An arginine on a loop between a histidine and a cysteine sat in the middle of this site, held by the antibody's CDR-H3. The target was a cysteine-rich KTR domain-containing protein from Eubacteriales, and the binder was an antibody Fv.

Target: MQRAAKPAKLAVKNGWIICPVCKQRTHQHVGPNVEAKGLELWCHRCKTVHVVNIVGGQCFLVSPCR

Starting Fv: VH: QVQLVQSGAEVKKPGSSVKVSCKASGGNFRRSPTSWVRQAPGQGLEWMGWILPILGRTNYAQKFQGRVIITADESSNTAYMELNSLKSEDTAVYYCAKEELNDDDDDDDDPVEGLAIWGQGTMVTVSS VL: DIVLTQTPLSLPVSLGDQASISCRSSQSLLDSYGNTFLHWYLQKPGQSPKLLIYKYSNRLSGVPDRFSGSGSGTDFTLKISRVEAEDLGVYFCSQDGNTLHITFGAGTKLELK

Here is the predicted structure of the unmutated complex.
Amino acid sequence: MQRAAKPAKLAVKNGWIICPVCKQRTHQHVGPNVEAKGLELWCHRCKTVHVVNIVGGQCFLVSPCR
Amino acid sequence: QVQLVQSGAEVKKPGSSVKVSCKASGGNFRRSPTSWVRQAPGQGLEWMGWILPILGRTNYAQKFQGRVIITADESSNTAYMELNSLKSEDTAVYYCAKEELNDDDDDDDDPVEGLAIWGQGTMVTVSS
Amino acid sequence: DIVLTQTPLSLPVSLGDQASISCRSSQSLLDSYGNTFLHWYLQKPGQSPKLLIYKYSNRLSGVPDRFSGSGSGTDFTLKISRVEAEDLGVYFCSQDGNTLHITFGAGTKLELK
């Protein structure tokens, strides 16, 4: 199995995760010490779900959006 | 400012189909959903479905599942709603509508959410 | 789908009256982020619907402050402190919160006595 590609890093603006599809601010805020694995991030604006990991104030996409 | 301009009024016979267009001027058409909402004369608003063009993803209200097809053409910034097997009760004004997207330079405040942008409506009359 | 029940369906008023319109949801509209996506629209005769209030209490820019929205969970209210002629028409509540589907209430017609 080939080495997995590096997970895409999602934009964060003023502590809010930015939806990678519609580029609008989601309602998920992240502090610098927040950790989450496999969090289902809902974007209300474009009705998409994104599975993410949050570590060190950064958000990483785990799987393609639905 | 985003505007939605719809195709003109149509008169159809029962059993036929209609396809209404909705052209978006400006905005980010591909990355935001377009909804279709209809209103029979003297009646309320009835959501039919939406499309998210970048994913080609649609969702339809249960009432219209199997009869409605919503599509989008990113090259012309145009959404389409096709309603098949028309009946007299499908006589209505058909609207397209969208949420207003925030600009990247002024999104610190609470964003406006809800269908802020509406087309002018397209009257579809189904008569024998 | 989430059902929104509006009352009354018709609300006759005199100009200057206070008006109150109710919208009740078949299930809570409070999401896990603490948001409530319940919106109010006004449709004047011959016109497209116009968004007035979003997320139950936030007035759109240009909407007069005589309009106010309140509520929580399943019960929501739109109030007009002093009805003016330009306020006449049909008011709809709408939700687009917990599902992929949008639903509307049946509407409340605000009309002169």

All structures and binding effects here were computed, not measured, and may be mistaken. Binder residues carry H: or L: for heavy or light chain, and target residues have no prefix. Numbering runs sequentially along each chain rather than by an antibody scheme. The parent sequence means the best design at that point.

## Variant 1: L:Asp96Lys

L:Asp96 in CDR-L3 hydrogen-bonded to His44 through its side chain, and to His44 and Lys47 through its backbone. In the computational screen, L:Asp96Lys was predicted to weaken binding severely, and it was dropped. No reliable pose emerged, but a long cation beside Lys47 plausibly brought both repulsion and crowding.

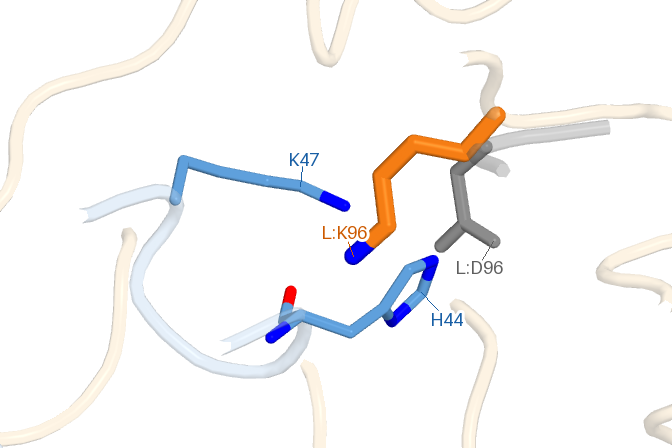
L:Asp96Lys laid onto the parent's pose near His44 and Lys47, with the old side chain gray, the new one orange and target residues blue. Here and below, any dashes link polar atoms that lie close in one sampled model; some don't hold up in repeat predictions, and the text doesn't count them.

## Variant 2: H:Asp108Pro

H:Asp108, in the aspartate stretch of CDR-H3, made a backbone hydrogen bond to Arg25. The predicted effect of H:Asp108Pro, in short, was about nil, so the parent sequence stayed. Proline only grazed Arg25 and H:Leu55 left Cys65, while H:Asp107 gained a hydrogen bond to Asn14. These shifts may have offset each other.

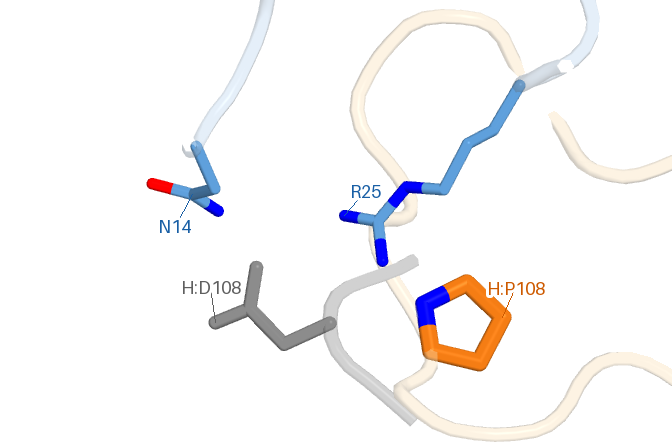
H:Asp108Pro with Asn14 and Arg25.

## Variant 3: H:Arg57Ile

From CDR-H2, H:Arg57 hydrogen-bonded to the backbones of Lys47 and Arg66. Per the modelling, H:Arg57Ile appeared to compromise binding, and arginine was retained. The variant could not be placed on the target with confidence. Isoleucine has no side-chain donor, so losing those bonds was a likely cause.

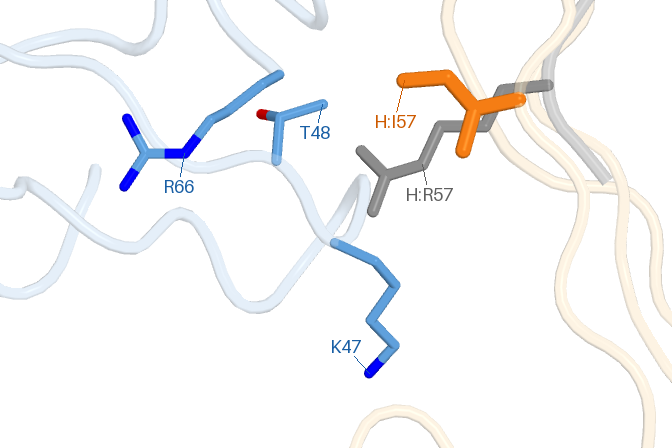
H:Arg57Ile with Lys47, Thr48 and Arg66.

## Variant 4: H:Pro33Leu

H:Pro33 in CDR-H1 rested against Cys46. The prediction flagged H:Pro33Leu as probably tighter than the parent sequence, and the edit was carried forward. Leucine kept Cys46 and also reached Lys47. Elsewhere, the L:Thr99 backbone gained a hydrogen bond to Lys47, and H:Arg31 lost its packing against Val21. Lysine has a long nonpolar stem, and covering more of it may explain the gain.

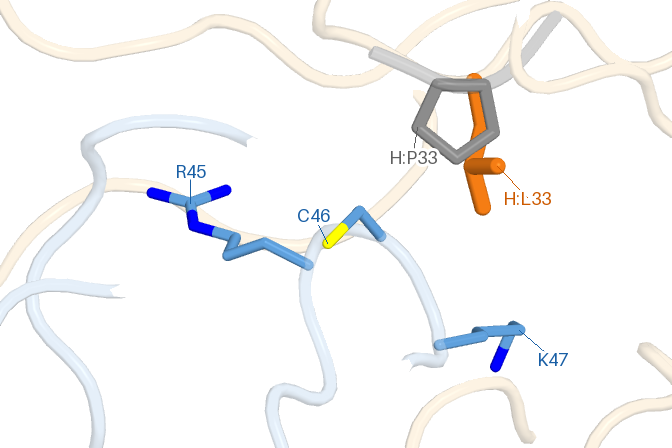
H:Pro33Leu with Arg45, Cys46 and Lys47.

## Variant 5: H:Arg31Tyr

H:Arg31 in CDR-H1 donated a hydrogen bond to the Val21 backbone and lay against Lys23, despite their like charges. Applied to this binder, H:Arg31Tyr yielded a looser predicted complex and was discarded. Tyrosine merely brushed Val21, Cys22 and Cys46. Arginine's bond and packing were apparently worth more than any relief from repulsion.

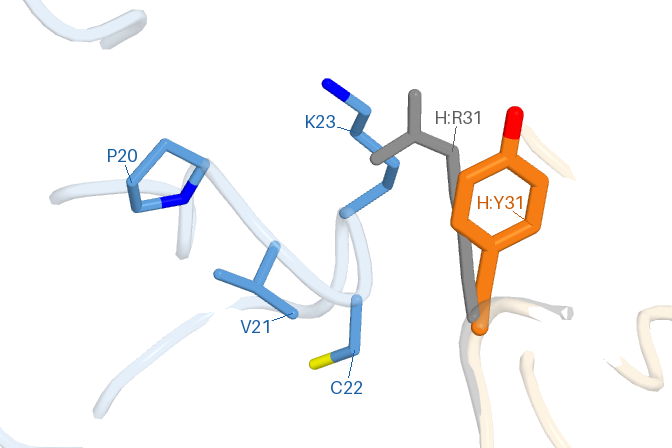
H:Arg31Tyr with Val21, Cys22 and Lys23.

## Variant 6: H:Arg57Gly

In the current parent sequence, H:Arg57 bonded to the Lys47 backbone. H:Arg57Gly was predicted to weaken binding and was not kept. Glycine made no lasting contact, although H:Arg31 regained its packing against Val21. With both isoleucine and glycine falling short, the missing arginine seemed a better explanation than a clash from its replacement.

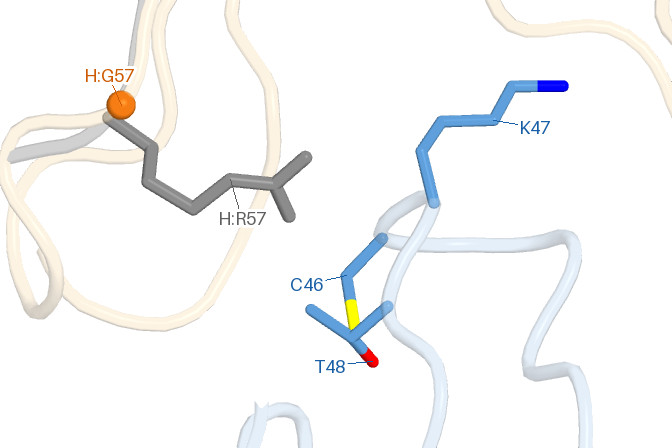
H:Arg57Gly with Cys46, Lys47 and Thr48.

## Variant 7: L:Leu100Arg

L:Leu100 in CDR-L3 leaned on Trp42. With L:Leu100Arg, the direction of predicted binding was upward, and this became the parent sequence. Arginine still met Trp42, added packing against Lys47, and hydrogen-bonded to the Lys47 and Arg66 backbones. Its stem probably stood in for leucine while its tip reached carbonyls that leucine could not use.

Nearby, new bonds joined L:Tyr33 to the Trp42 backbone and the L:Asp96 backbone to His44. The contacts of H:Val112 with Arg45, H:Glu113 packing with His44, and L:Thr99 with Lys47 lapsed.

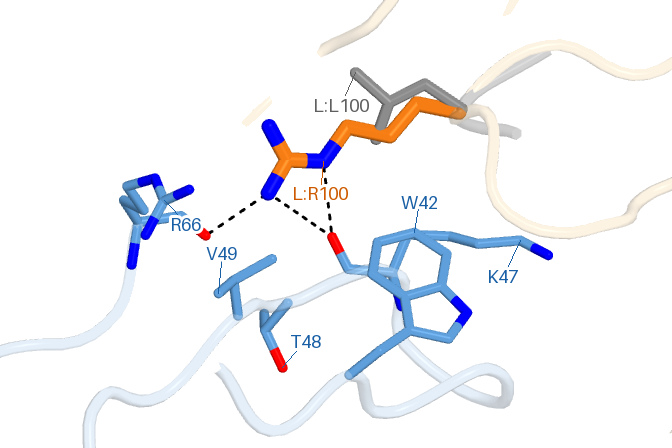
L:Leu100Arg with Trp42, Lys47 and Arg66.

## Variant 8: L:Tyr33Ile

L:Tyr33 in CDR-L1 covered His27 and Gln28 and bonded to the Trp42 backbone. As modelled, L:Tyr33Ile appeared neutral, so tyrosine stayed. Isoleucine touched only His27, while H:Val112 recovered its backbone bond to Arg45. Nonpolar contact with His27 may have been most of what this position supplied.

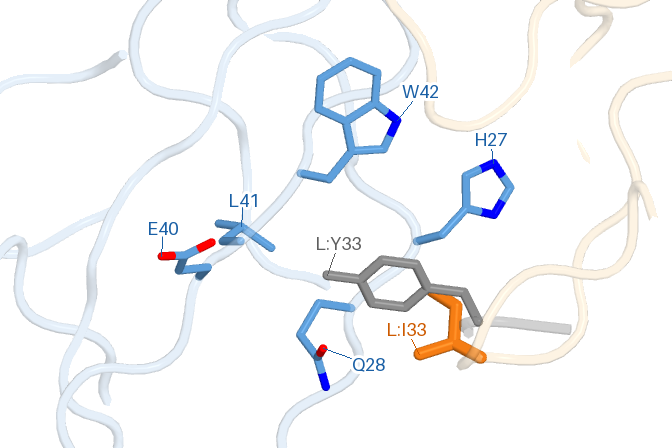
L:Tyr33Ile with His27, Gln28 and Trp42.

## Variant 9: H:Asp108Leu

By now H:Asp108 had no persistent contact with the target. H:Asp108Leu was computed to be probably indistinguishable from the parent sequence and was not adopted. The leucine backbone bonded to Arg25, H:Leu55 met Cys65 and H:Val112 bonded to Arg45, while L:Tyr33 lost its Trp42 bond. Aspartate, proline and leucine faring alike suggested that this side chain mattered little.

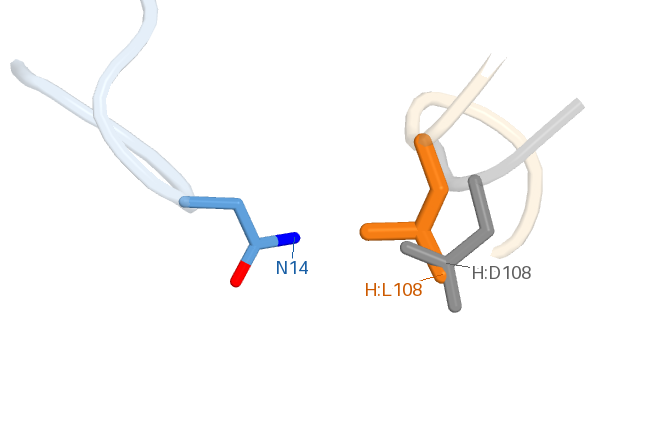
H:Asp108Leu with Asn14.

## Variant 10: L:Arg100Thr

L:Arg100 lay against Trp42 and Lys47 and bonded to the Lys47 and Arg66 backbones. L:Arg100Thr yielded a binder predicted to be looser, so arginine remained. Threonine kept only the Trp42 contact. Neighbouring hydrogen bonds were reshuffled, with gains at Arg45 and Gln28 and losses at His27, Trp42 and His44. As with leucine, touching Trp42 alone seemed a poorer use of the position.

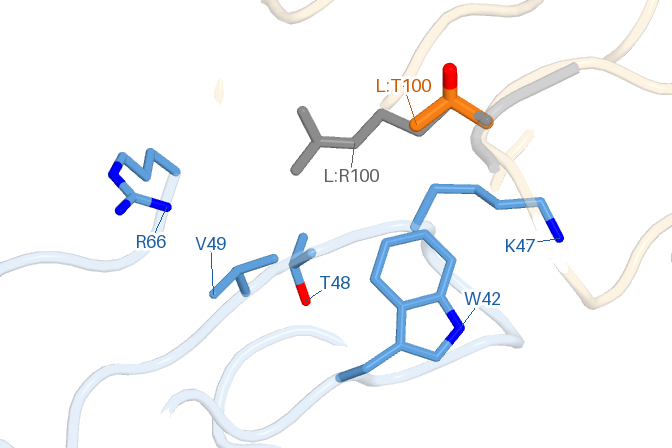
L:Arg100Thr with Trp42, Lys47 and Arg66.

## Variant 11: L:Asp96Thr

L:Asp96 sat against His44, hydrogen-bonding to it through both backbone and side chain. The screen predicted that L:Asp96Thr would weaken binding sharply, and it was rejected. The Fv took a different pose, in which threonine bonded to Arg45 instead. Since a small neutral residue was also so costly, charge reversal probably did not fully explain the lysine result. The aspartate itself likely helped set the pose.

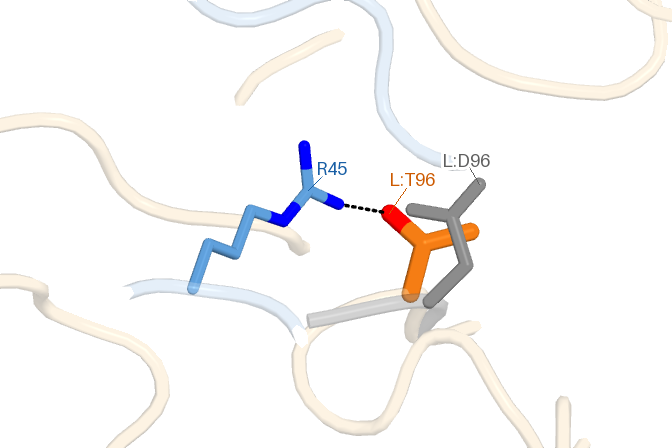
L:Asp96Thr with Arg45, the parent binder laid onto the variant's pose.

## Variant 12: L:Phe37Leu

L:Phe37 in CDR-L1 touched both His27 and His44. For L:Phe37Leu, predicted binding moved in neither direction, and the parent sequence stood. Leucine held only His44, and L:Asp96 lost its backbone bond to that histidine. New packing of H:Glu113 against His44 and H:Leu55 against Cys65 may have compensated.

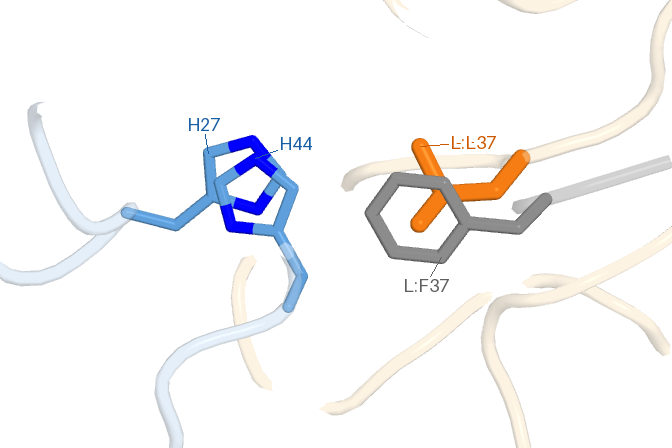
L:Phe37Leu with His27 and His44.

## Variant 13: H:Asp104Thr

H:Asp104 in CDR-H3 reached Lys13 through a backbone hydrogen bond. According to the calculation, H:Asp104Thr appeared neutral, and it was left out. Threonine bonded to Lys13 and touched Gln24. H:Leu55 and H:Val112 picked up Cys65 and Arg45, respectively, while L:Tyr33 released Trp42. A negative charge seemed dispensable here, even near a lysine.

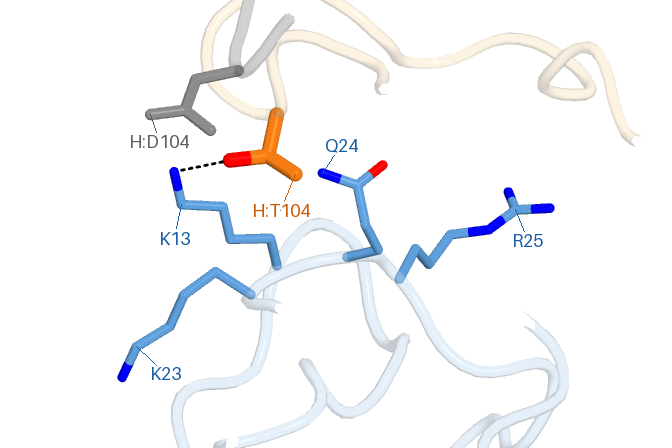
H:Asp104Thr with Lys13, Lys23, Gln24 and Arg25.

## Variant 14: H:Glu113Tyr

H:Glu113 in CDR-H3 hydrogen-bonded to His27 and His44 and rested on Arg45. H:Glu113Tyr was flagged in the prediction as probably tighter, and it became the parent sequence. Tyrosine kept a bond to His27 and packed against His27, His44 and Arg45.

Packing also appeared between H:Leu101 and Arg45, H:Pro111 and Arg25, and H:Leu55 and Cys65, though L:Asn35 lost its hydrogen bond to His27. Histidine and arginine both present flat groups, which probably suited an aromatic ring with a polar tip.

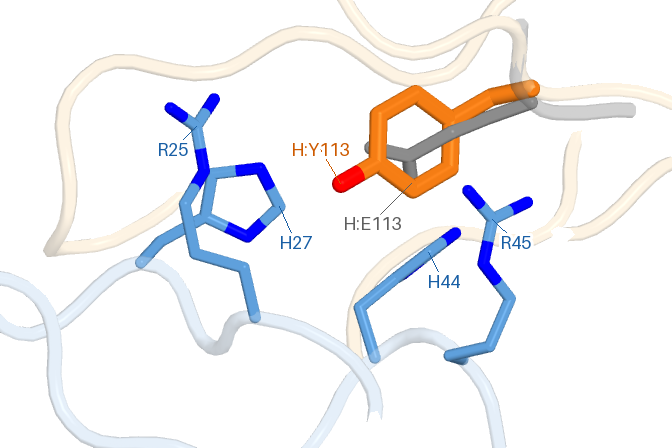
H:Glu113Tyr with Arg25, His27, His44 and Arg45.

## Variant 15: H:Leu52Met

H:Leu52 in CDR-H2 contacted Cys46. H:Leu52Met gave a binder predicted to match the parent sequence, so leucine was kept. Methionine spread across Val21, Cys22 and Cys46. The contacts did not explain why this wider reach brought no benefit.

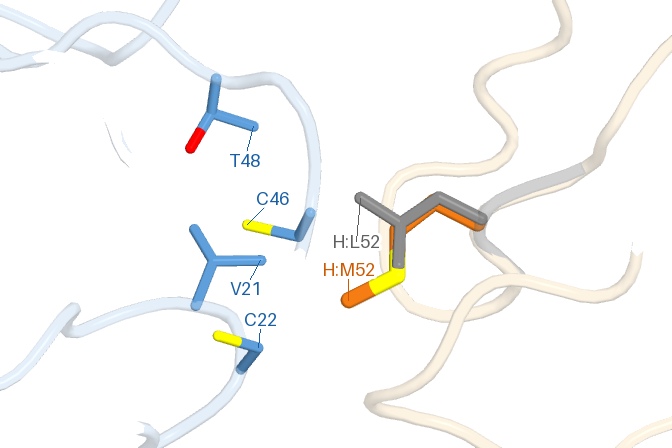
H:Leu52Met with Val21, Cys22 and Cys46.

## Variant 16: L:Asn98His

L:Asn98 in CDR-L3 had no stable partner on the target. L:Asn98His was predicted to leave binding essentially unchanged and was not taken up. Histidine found no partner either, consistent with a position outside the working interface.

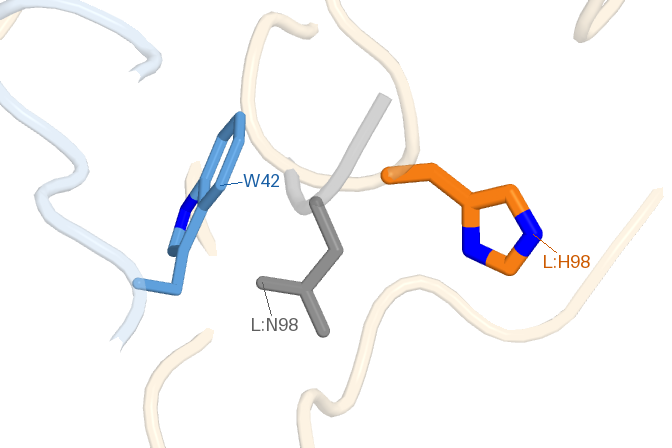
L:Asn98His with Trp42.

## The resulting design

The best design combined H:Pro33Leu/H:Glu113Tyr/L:Leu100Arg. It was predicted to bind far better than the starting Fv, and its interface was modelled with confidence.

Final Fv: VH: QVQLVQSGAEVKKPGSSVKVSCKASGGNFRRSLTSWVRQAPGQGLEWMGWILPILGRTNYAQKFQGRVIITADESSNTAYMELNSLKSEDTAVYYCAKEELNDDDDDDDDPVYGLAIWGQGTMVTVSS VL: DIVLTQTPLSLPVSLGDQASISCRSSQSLLDSYGNTFLHWYLQKPGQSPKLLIYKYSNRLSGVPDRFSGSGSGTDFTLKISRVEAEDLGVYFCSQDGNTRHITFGAGTKLELK

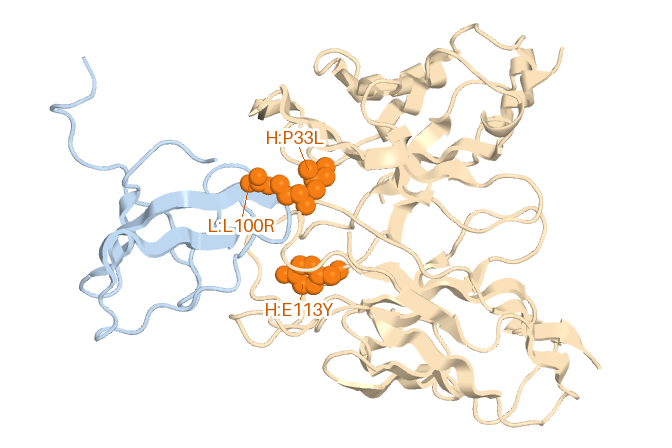
The whole final complex, with the target pale blue, the binder pale orange and the side chains of H:Pro33Leu/H:Glu113Tyr/L:Leu100Arg as orange spheres.

The predictions favored aspartate at L:96 most strongly. In the final model it bonded to His44 and formed a salt bridge with Lys47. They also favored arginines at H:31, H:57 and L:100, long donors that between them reached the backbone at Val21, Lys47 and Arg66, even though the target is rich in positive charge. For packing, they preferred leucine at H:33 over Cys46 and Lys47, and tyrosine at H:113 among His27, His44 and Arg45. The H:Glu99 salt bridge to Arg45 and the H:Trp50 contact with Lys47 were present at both start and finish, but were never tested.

The edits to avoid, on these predictions, were replacing L:Asp96 and trading those arginines for side chains unable to make the same bonds to the target's backbone. The substitutions tried at H:52, H:104, H:108, L:33, L:37 and L:98 made little difference. Each predicted gain kept an existing packing contact and extended it around the loop from His44 to Lys47.